# Mutating an antibody Fv against a TonB C-terminal domain-containing protein

The target is a TonB C-terminal domain-containing protein from an unclassified Arsenophonus.

Target sequence: MQGGALNNDTSQIKVGEHKEGERYYSLLKQEIERHKMYPRQARKQRHRGRVLLQFNINADGSLYDAKIIRSSGFNTLDKAALMAIIKSRSIGPKPIHISSTMSTELEFKLDRN

Starting Fv, with heavy (H:) and light (L:) chains each numbered sequentially: VH: EVQLVESGGGLVQPGGSLRLSCATSGFTFSDYWMSWVRQAPGKGLVWIGEVNQDGSTINYTPSLKDQFTISRDNAKNTLYLQMNSLRAEDTAVYYCTRDASKRPIVPTRYYAYWGQGTLVTVSS VL: DIQMTQSPSSLSASVGDRVTITCRASQDIIGFLNWYQQKPGKAPKLLIYYADKLQSGVPSRFSGSGSGTDFTFTISSLQPEDIATYYCQQSYSPPVTFGQGTKLEIK

In silico complex, binder last:
């Protein structure tokens, strides 16, 4: 049913949408990080670094069009980071008010041992 | 609709040269890495190489790089393959392909869009 | 260069059969492995990308699995129109390389 009256609580709606968006991005980052796997060959060679990636989010929350925006300098790490996004599952429908494009940075760092 | 159309194939003598073209439409050509792949009759697929959006990076299968040159003309939405010193083993259908990613730093290197191919026959 | 080895080189199966084709990479390619179908006289058609993602418009009887060096392509119930040659292809690093192909025929 079409609504005829606008809700004058626009500022409260925007605060709620902001917090929902922050929570969605945080949960999505956690899902991506869960799939980040340090490749054995890269760990042996002590390759480390950061990969900046960009991807799109469908309305159902599935991810697509993942791409590398800034390389770590190592193909192996870049591919592992990309695969982390590719393997990530939807965490639920994308909130309508957030961008369908997200950038994230994945870091590969070594333990002291 | 994405379209890739190869042309310029034909019969050429051993030692000869030929330039293939791939005319493109239905997408912003300058946003995508493009590739060439060939297939000799009854044989498998062999990647020739790829070129990035502005032509500044070109990667080749190492055994082919002295013989083939990939270039592009973004004003004409056309990919090119210059083939030199052709031999009988270069007889193949030549395909152009488009990378799946728009404006990438690193291309995906899987190919959902292919032309119909153009046949090059190297025979005396 | 990364060599891709397919097994078998050819096979025959009956309509309705489950068909499995394997692909082995000469080094770890994580999951950067794609599968193509090629019918005579046609360009290759992408079926599966990133080891297990189904390309848009591809029937769900096609699937892929695997990681590291060993990958599997499956047709769950073979159909007459699946007569083709199938290729695996690594997208991990250039030069891009294909398996030698698997010719699939129906008995």
């Amino acid at each position: 049913m079409q609504g005829g009256a606008l809700n004058n609580d626009t500022s409260q709606i925007k605060v709620g949408e902001h917090k929902e968006g922050e929570r969605y991005y945080s949960l999505l980052k956690q899902e991506i990080e869960r799939h980040k796997m340090y490749p054995r060959q890269a760990r042996k060679q002590r390759h480390r670094g950061r990969v900046l990636l960009q991807f799109n989010i469908n309305a159902d929350g599935s991810l697509y069009d993942a791409k590398i925006i800034r390389s770590s300098g190592f193909n192996t790490l870049d591919k592992a980071a990309l695969m982390a996004i590719i393997k990530s599952r939807s965490i639920g429908p994308k909130p309508i008010h957030i961008s369908s494009t997200m950038s994230t940075e994945l870091e590969f760092k070594l333990d002291r041992n | 609709e994405v379209q890739l159309v190869e042309s310029g194939g034909g019969l050429v003598q051993p030692g000869g040269s030929l330039r293939l073209s791939c005319a493109t439409s239905g997408f912003t050509f300058s946003d995508y890495w493009m590739s060439w792949v060939r297939q000799a009759p009854g044989k498998g697929l062999v990647w020739i190489g790829e070129v990035n959006q502005d032509g500044s990076t070109i990667n080749y299968t190492p055994s082919l790089k002295d013989q083939f040159t990939i270039s592009r003309d973004n004003a004409k939405n056309t990919l090119y393959l210059q083939m030199n010193s052709l031999r009988a083993e270069d007889t193949a259908v030549y395909y152009c392909t488009r990378d799946a990613s728009k404006r990438p730093i690193v291309p995906t290197r899987y190919y959902a869009y292919w032309g119909q191919g153009t046949l090059v026959t190297v025979s005396s | 260069d990364i060599q891709m080895t397919q097994s078998p080189s050819s096979l025959s199966a009956s309509v309705g059969d489950r068909v499995t084709i394997t692909c082995r990479a000469s080094q770890d390619i994580i999951g950067f492995l794609n599968w193509y179908q090629q019918k005579p006289g046609k360009a290759p058609k992408l079926l599966i990308y990133y080891a297990d993602k189904l390309q848009s418009g591809v029937p769900s009887r096609f699937s892929g699995s695997g990681s590291g060096t060993d990958f599997t392509f499956t047709i769950s119930s073979l159909q007459p129109e699946d007569i083709a040659t199938y290729y695996c292809q690594q997208s991990y690093s250039p030069p891009v390389t294909f398996g030698q192909g698997t010719k699939l025929e129906i008995k």

All structures and binding outcomes here are predictions from a modeled interface, not measurements.

## 1. L:K53T

The mutation L:K53T, in CDR-L2, ranks far worse than the starting design, which remains the baseline. L:Lys53 lies against target Ile86 and hydrogen-bonds to its backbone, whereas threonine keeps no lasting contact, probably because it is too short. New interactions appear nearby, including a salt bridge from L:Asp52 to target Lys87, but they do not compensate, and H:Ile105 also loses its contact with target Ile69.

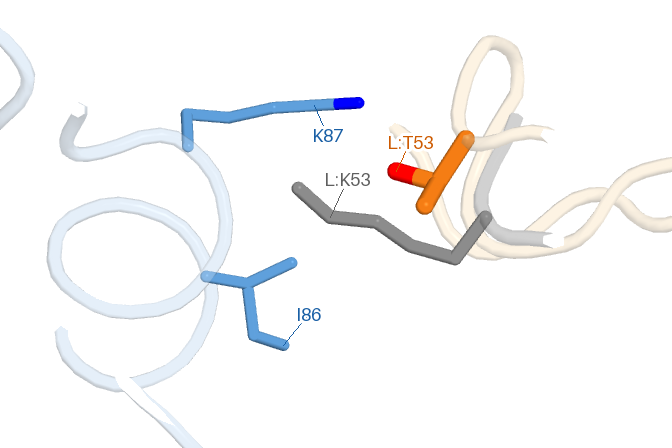
L:K53T beside target Ile86 and Lys87, with the old side chain in gray, the new one in orange and target residues in blue. Here and below, any dashes link polar atoms that lie close in one sampled model; the text counts only contacts that most of the models share.

## 2. H:I105L

In CDR-H3, H:I105L is predicted to stabilize the complex and joins the baseline. The isoleucine rests on target Ile69, while the leucine rests on Ile68, its neighbor in the same strand. Both side chains are hydrophobic and equal in size, so the gain likely comes from shape: leucine branches one carbon farther from the backbone, which may fit this strand better.

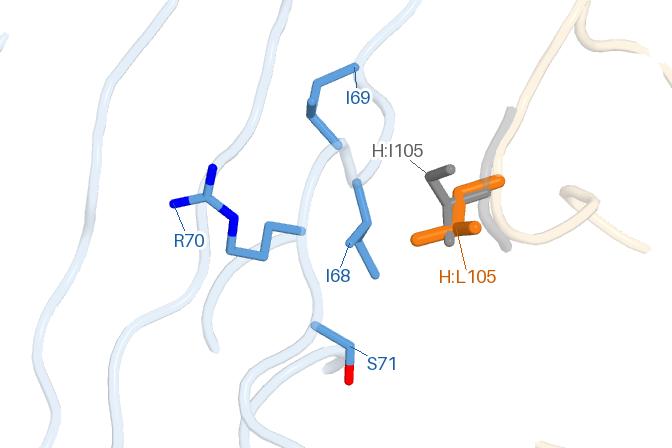
H:I105L with target Ile68, Ile69, Arg70 and Ser71.

## 3. H:K102S and L:G31N

Together, H:K102S and L:G31N have a strongly negative predicted effect. In the baseline, H:Lys102 of CDR-H3 makes a backbone hydrogen bond to target Lys67, and L:Gly31 of CDR-L1 grazes target Met83. The variant cannot be placed reliably on the target, so its contacts are unknown. Asparagine may crowd a spot that suits glycine, but either mutation could be responsible.

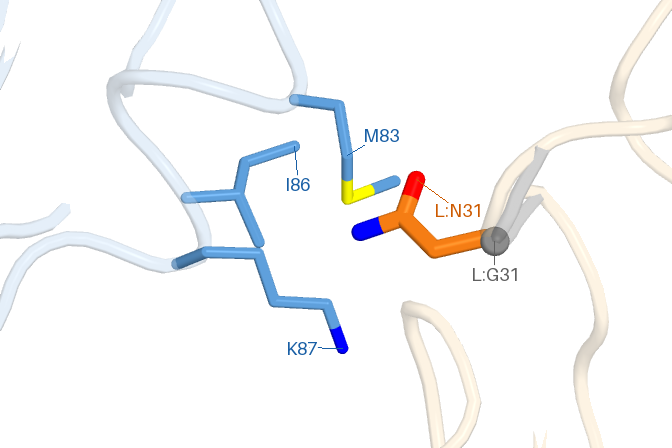
L:G31N laid onto the baseline pose, near target Met83, Ile86 and Lys87.

## 4. L:F32W and L:S91Y

Pairing L:F32W with L:S91Y is predicted to destabilize the complex greatly. L:Phe32, in CDR-L1, covers Lys79, Leu82, Met83 and Ile86, a largely hydrophobic face of a target helix. L:Ser91, in CDR-L3, only brushes target Lys79. Both replacements add bulk beside that helix, so crowding is plausible, although the variant yields no dependable pose in which to check this.

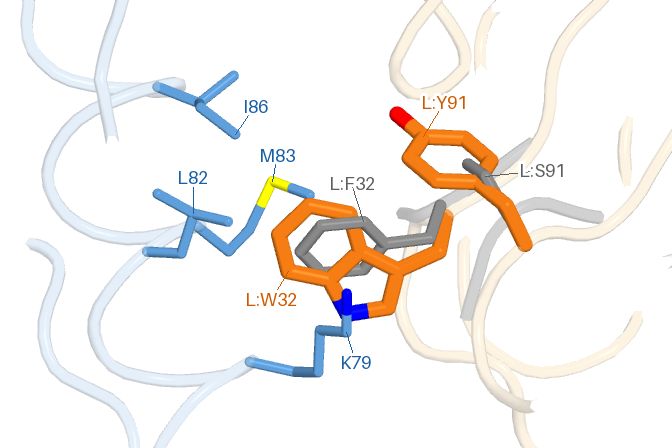
L:F32W and L:S91Y laid onto the baseline pose, with target Lys79, Leu82, Met83 and Ile86.

## 5. L:G31I, L:F32W and L:K53I

The combination of L:G31I, L:F32W and L:K53I ranks far below the baseline, and its binding geometry is uncertain. It enlarges L:Gly31, next to target Met83, and the L:Phe32 ring on the helix. It also removes the L:Lys53 amine, which bonds to the backbone of target Ile86. That lysine sits near the positive target Arg89, but any relief of repulsion appears to be outweighed. Extra hydrophobic bulk probably helps only where it fits.

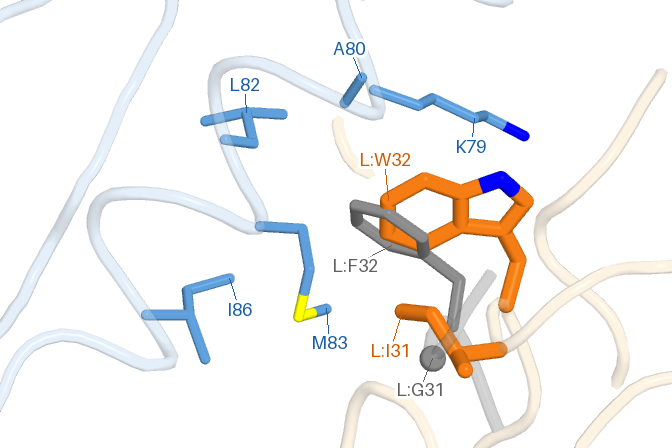
L:F32W and L:G31I with target Lys79, Ala80, Leu82, Met83 and Ile86.

## 6. L:Y50V

The predicted effect of L:Y50V, in CDR-L2, is neutral, and the baseline keeps its tyrosine. Valine sits against target Ile86 just as tyrosine does, suggesting that this contact needs some nonpolar surface but no aromatic ring. Elsewhere, H:Val106 meets target Ile68, and L:Ser91 and L:Tyr92 gain hydrogen bonds to target Lys79 and Thr76, respectively. These additions bring no net improvement.

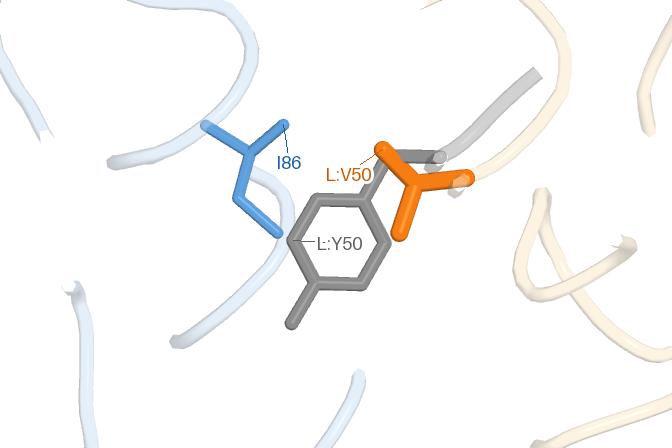
L:Y50V next to target Ile86.

## 7. H:L105R, L:G31Q and L:D52Y

With H:L105R, L:G31Q and L:D52Y, the design ranks much worse. Arginine puts a charge where H:Leu105 meets target Ile68, glutamine adds a side chain near target Met83, and tyrosine removes the charge behind the baseline's salt bridge from L:Asp52 to target Lys87. Each could be costly. With no trustworthy pose and no separate test of these mutations, the loss cannot be assigned.

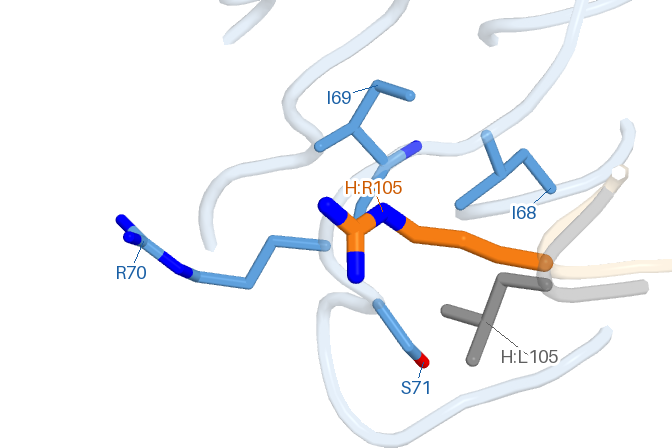
H:L105R laid onto the baseline pose, with target Ile68, Ile69, Arg70 and Ser71.

## 8. L:F32V and L:Y92M

For L:F32V with L:Y92M, the predicted effect is large and negative. L:Val32 still reaches target Lys79 but gives up phenylalanine's contacts with Leu82, Met83 and Ile86. In CDR-L3, L:Met92 preserves tyrosine's packing against target Thr76 and Lys79 and adds a backbone hydrogen bond to Asn75. CDR-H3 gains hydrogen bonds too. The uncovered helix face is therefore the likeliest cause, though the pair does not isolate it.

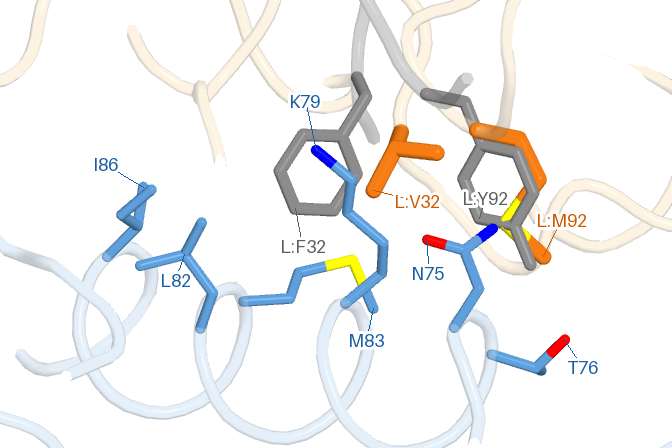
L:Y92M and L:F32V with target Asn75, Thr76, Lys79, Leu82, Met83 and Ile86.

## 9. L:K53R and L:Y92E

Introducing L:K53R and L:Y92E is predicted to destabilize the complex severely. Arginine moves the packing and hydrogen bond of L:Lys53 from target Ile86 to Lys87, whose positive charge lies close to its own. L:Glu92 hydrogen-bonds to target Asn75 and makes a backbone bond to Lys79, but loses tyrosine's packing against Thr76 and Lys79. Repulsion and lost packing may both contribute. Note that the glutamate forms no salt bridge, despite the nearby target lysine.

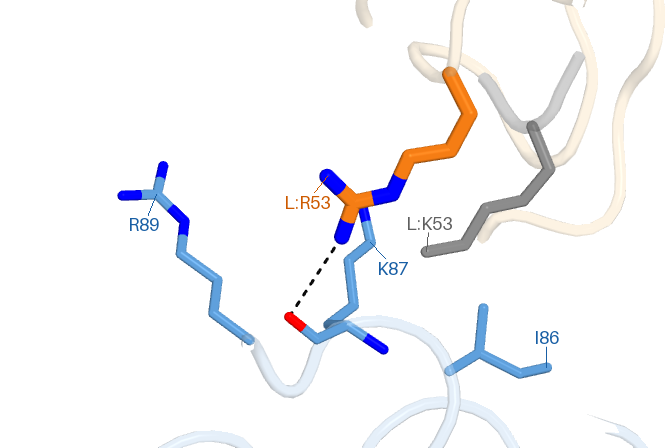
L:K53R with target Ile86, Lys87 and Arg89.

## 10. H:S101Y, H:L105W and L:F32W

The variant carrying H:S101Y, H:L105W and L:F32W ranks far worse, and it adopts a different pose. H:Ser101 skims target Asp65 and Lys67, whereas tyrosine lands on Asn58, Ala59 and Asp60. H:Trp105 trades target Ile68 for Leu63 through Ala66 and Ile86. L:Trp32 leaves the helix face for target Ser90, Ile91 and Gly92. The larger rings may not fit the original arrangement, and the surfaces they find seem a poor substitute.

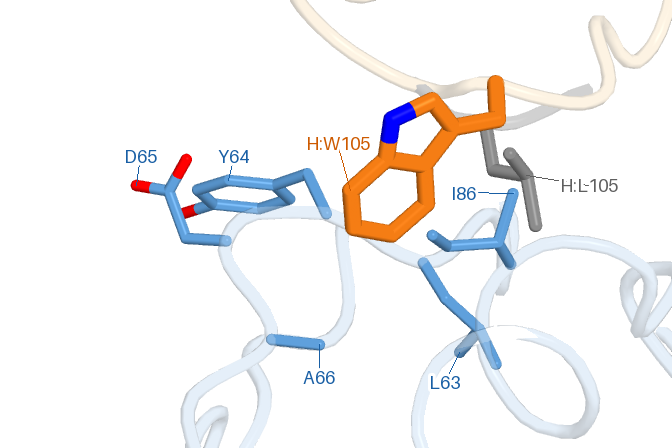
H:L105W, with the old binder laid onto the new pose, beside target Leu63, Tyr64, Asp65, Ala66 and Ile86.

## 11. H:P107V

On its own, H:P107V in CDR-H3 has a negative predicted effect. The proline has only a glancing contact with target Lys79, and valine has no persistent one. Yet the pose shifts: H:Lys102 loses its backbone bond to target Lys67 and H:Leu105 leaves target Ile68, while the light chain gains hydrogen bonds. Proline restricts backbone rotation, so it may hold the loop in a shape that presents its neighbors to the strand.

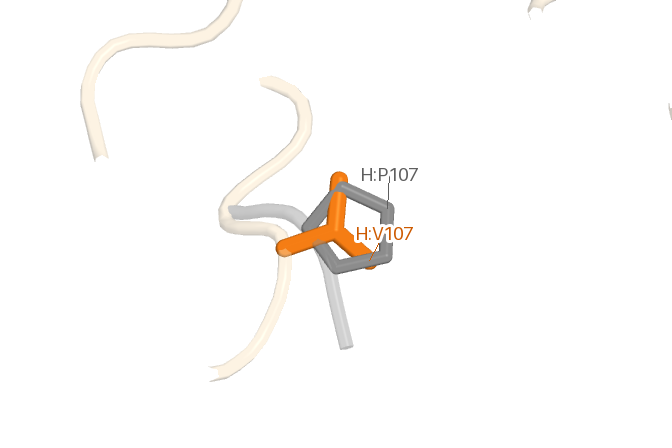
H:P107V, with the old binder laid onto the new pose and no target residue close enough to draw.

## 12. H:L105W and H:P107W

Combining H:L105W and H:P107W ranks worse than the baseline. H:Trp105 keeps leucine's contact with target Ile68 and adds Lys67, while H:Trp107 loses proline's light touch on target Lys79. Again the pose shifts and the bond from H:Lys102 to target Lys67 disappears. L:Phe32 also loses target Leu82, although other light-chain contacts form. The resemblance to trial 11 supports a structural role for proline, without excluding a cost from H:Trp105.

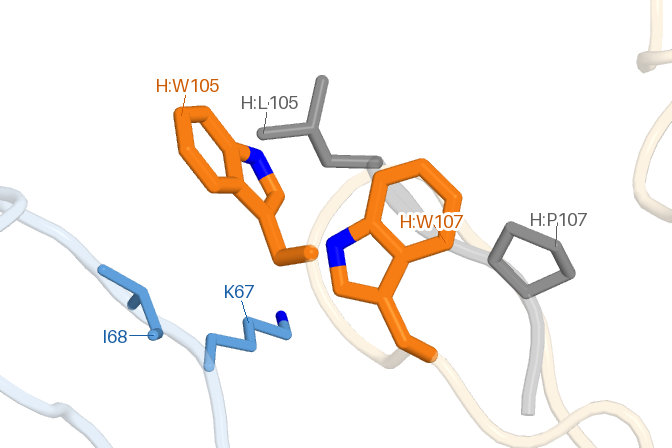
H:L105W and H:P107W, with the old binder laid onto the new pose, near target Lys67 and Ile68.

## 13. H:N52S, H:S101T and H:P104S

The predicted effect of H:N52S, H:S101T and H:P104S is positive, and all three enter the baseline. In CDR-H3, marginal contacts become definite: H:Thr101 hydrogen-bonds to target Asp65, and H:Ser104 settles against target Lys67. H:Leu105 gains a backbone-to-backbone hydrogen bond with target Ile68 and reaches Arg70, while H:Val106 meets target Ile68.

Replacing H:Pro104 may let the loop align more closely with the strand, but no mutation can be credited individually. Neither H:Asn52 nor H:Ser52, in CDR-H2, keeps contact with the target, so contacts reveal no role for that change.

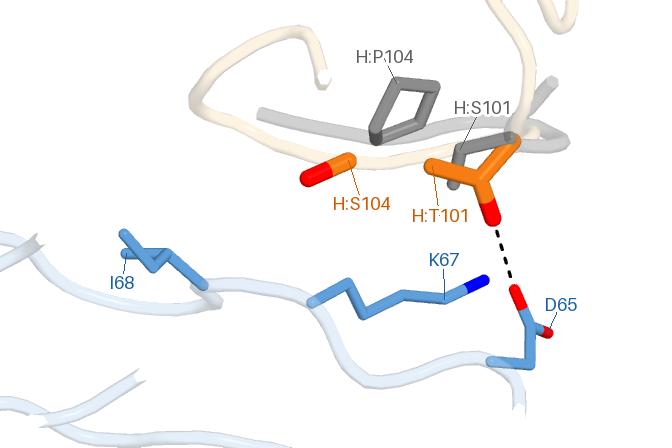
H:S101T and H:P104S with target Asp65, Lys67 and Ile68.

## 14. L:F32L

The single mutation L:F32L is predicted to destabilize the complex strongly, and no reliable pose emerges. Here the loss belongs to this position alone. Leucine is hydrophobic, but it probably lacks the reach and flat surface with which phenylalanine spans target Lys79, Leu82, Met83 and Ile86. A need for that particular shape would also fit the earlier combinations containing valine or tryptophan here.

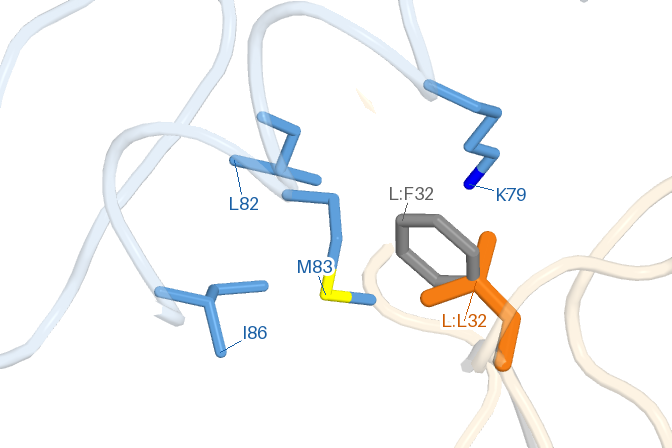
L:F32L laid onto the baseline pose, with target Lys79, Leu82, Met83 and Ile86.

## 15. H:R109L and L:I30L

With H:R109L and L:I30L, the design ranks better and becomes the baseline. H:Arg109, in CDR-H3, holds a positive charge near target Lys79, whereas the neutral leucine merely brushes it. In CDR-L1, L:Leu30 retains isoleucine's contacts with target Lys79 and Met83, and nearby L:Tyr92 gains a backbone hydrogen bond to that same lysine. Relief of repulsion is a natural explanation, although a better fit of L:Leu30 could contribute.

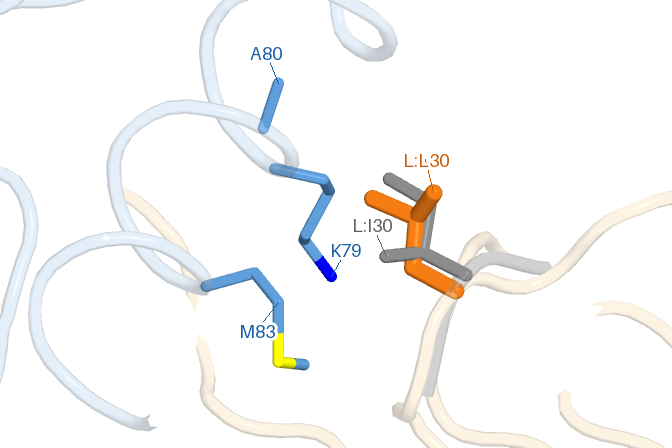
L:I30L with target Lys79, Ala80 and Met83.

## 16. L:L30D

The mutation L:L30D has a strongly negative predicted effect and leaves the pose unresolved. Aspartate might seem a good partner for target Lys79, but leucine lies against both that residue and Met83. Much of a lysine side chain is hydrocarbon, so this patch probably prefers a nonpolar partner, such as leucine or isoleucine, to a short carboxylate that is costly to remove from water.

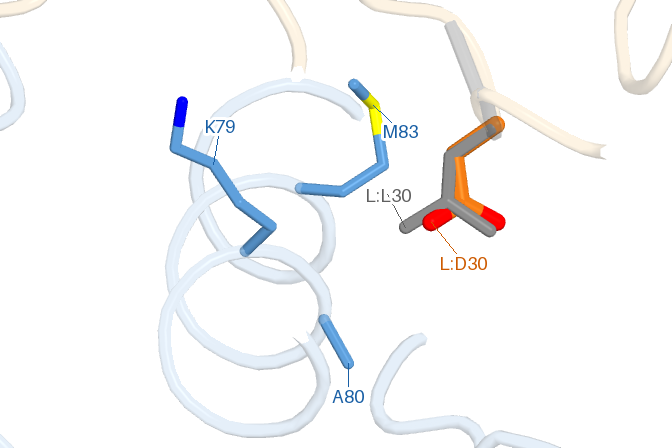
L:L30D laid onto the baseline pose, with target Lys79, Ala80 and Met83.

## 17. L:Y92F

The variant L:Y92F ranks about level with the baseline, so tyrosine stays. Phenylalanine keeps the backbone hydrogen bond to target Asn75 and the packing against Lys79. It adds contact with target Thr76 but lacks the backbone bond to Lys79, and L:Leu30 loses target Met83. These changes appear to balance, suggesting that the tyrosine hydroxyl contributes little.

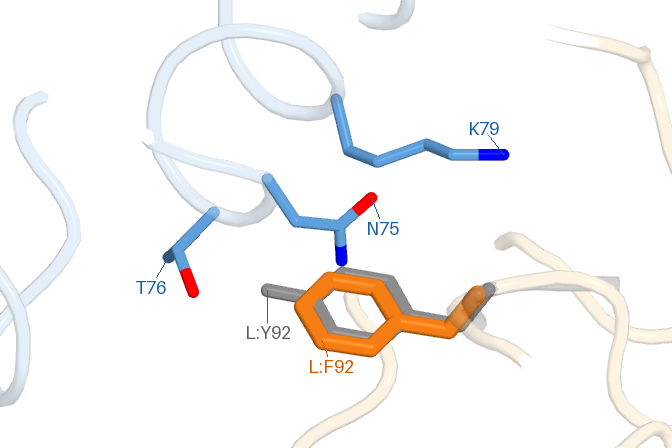
L:Y92F with target Asn75, Thr76 and Lys79.

## The final design and what the target wants

The best design is the baseline from trial 15, which ranks far better than the start. It carries H:N52S, H:S101T, H:P104S, H:I105L, H:R109L and L:I30L.

Final sequences: VH: EVQLVESGGGLVQPGGSLRLSCATSGFTFSDYWMSWVRQAPGKGLVWIGEVSQDGSTINYTPSLKDQFTISRDNAKNTLYLQMNSLRAEDTAVYYCTRDATKRSLVPTLYYAYWGQGTLVTVSS VL: DIQMTQSPSSLSASVGDRVTITCRASQDILGFLNWYQQKPGKAPKLLIYYADKLQSGVPSRFSGSGSGTDFTFTISSLQPEDIATYYCQQSYSPPVTFGQGTKLEIK

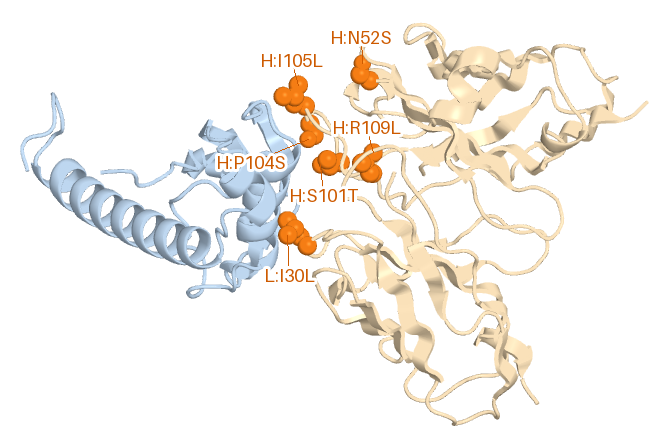
The whole final complex, with the target in pale blue, the binder in pale orange and side chains that differ from the start as orange spheres.

The predictions favor a binder that covers the target helix with closely fitting nonpolar side chains. Phenylalanine at L:32 spans target Lys79, Leu82, Met83 and Ile86, supported by leucine or isoleucine at L:30. There is more freedom at L:50, which accepts tyrosine or valine, and at L:92, which accepts tyrosine or phenylalanine. L:Ser91 and L:Tyr92 add backbone hydrogen bonds to the helix.

Along the target strand from Lys67 to Arg70, the predictions favor backbone hydrogen bonds from H:Lys102 and H:Leu105, with aliphatic packing from H:Leu105 and H:Val106. The small polar H:Thr101 and H:Ser104, introduced together, meet target Asp65 and Lys67. Proline is preferred at H:107, probably for loop shape, and a neutral residue at H:109 appears to suit target Lys79.

The predictions disfavor replacing L:Phe32, putting aspartate at L:30 and loading CDR-H3 with large aromatic rings. Every variant that replaces L:Lys53 also ranks far worse, although that residue is not among the final model's main contacts. Enlarging L:Gly31 looks risky as well, but that evidence comes only from combined mutations.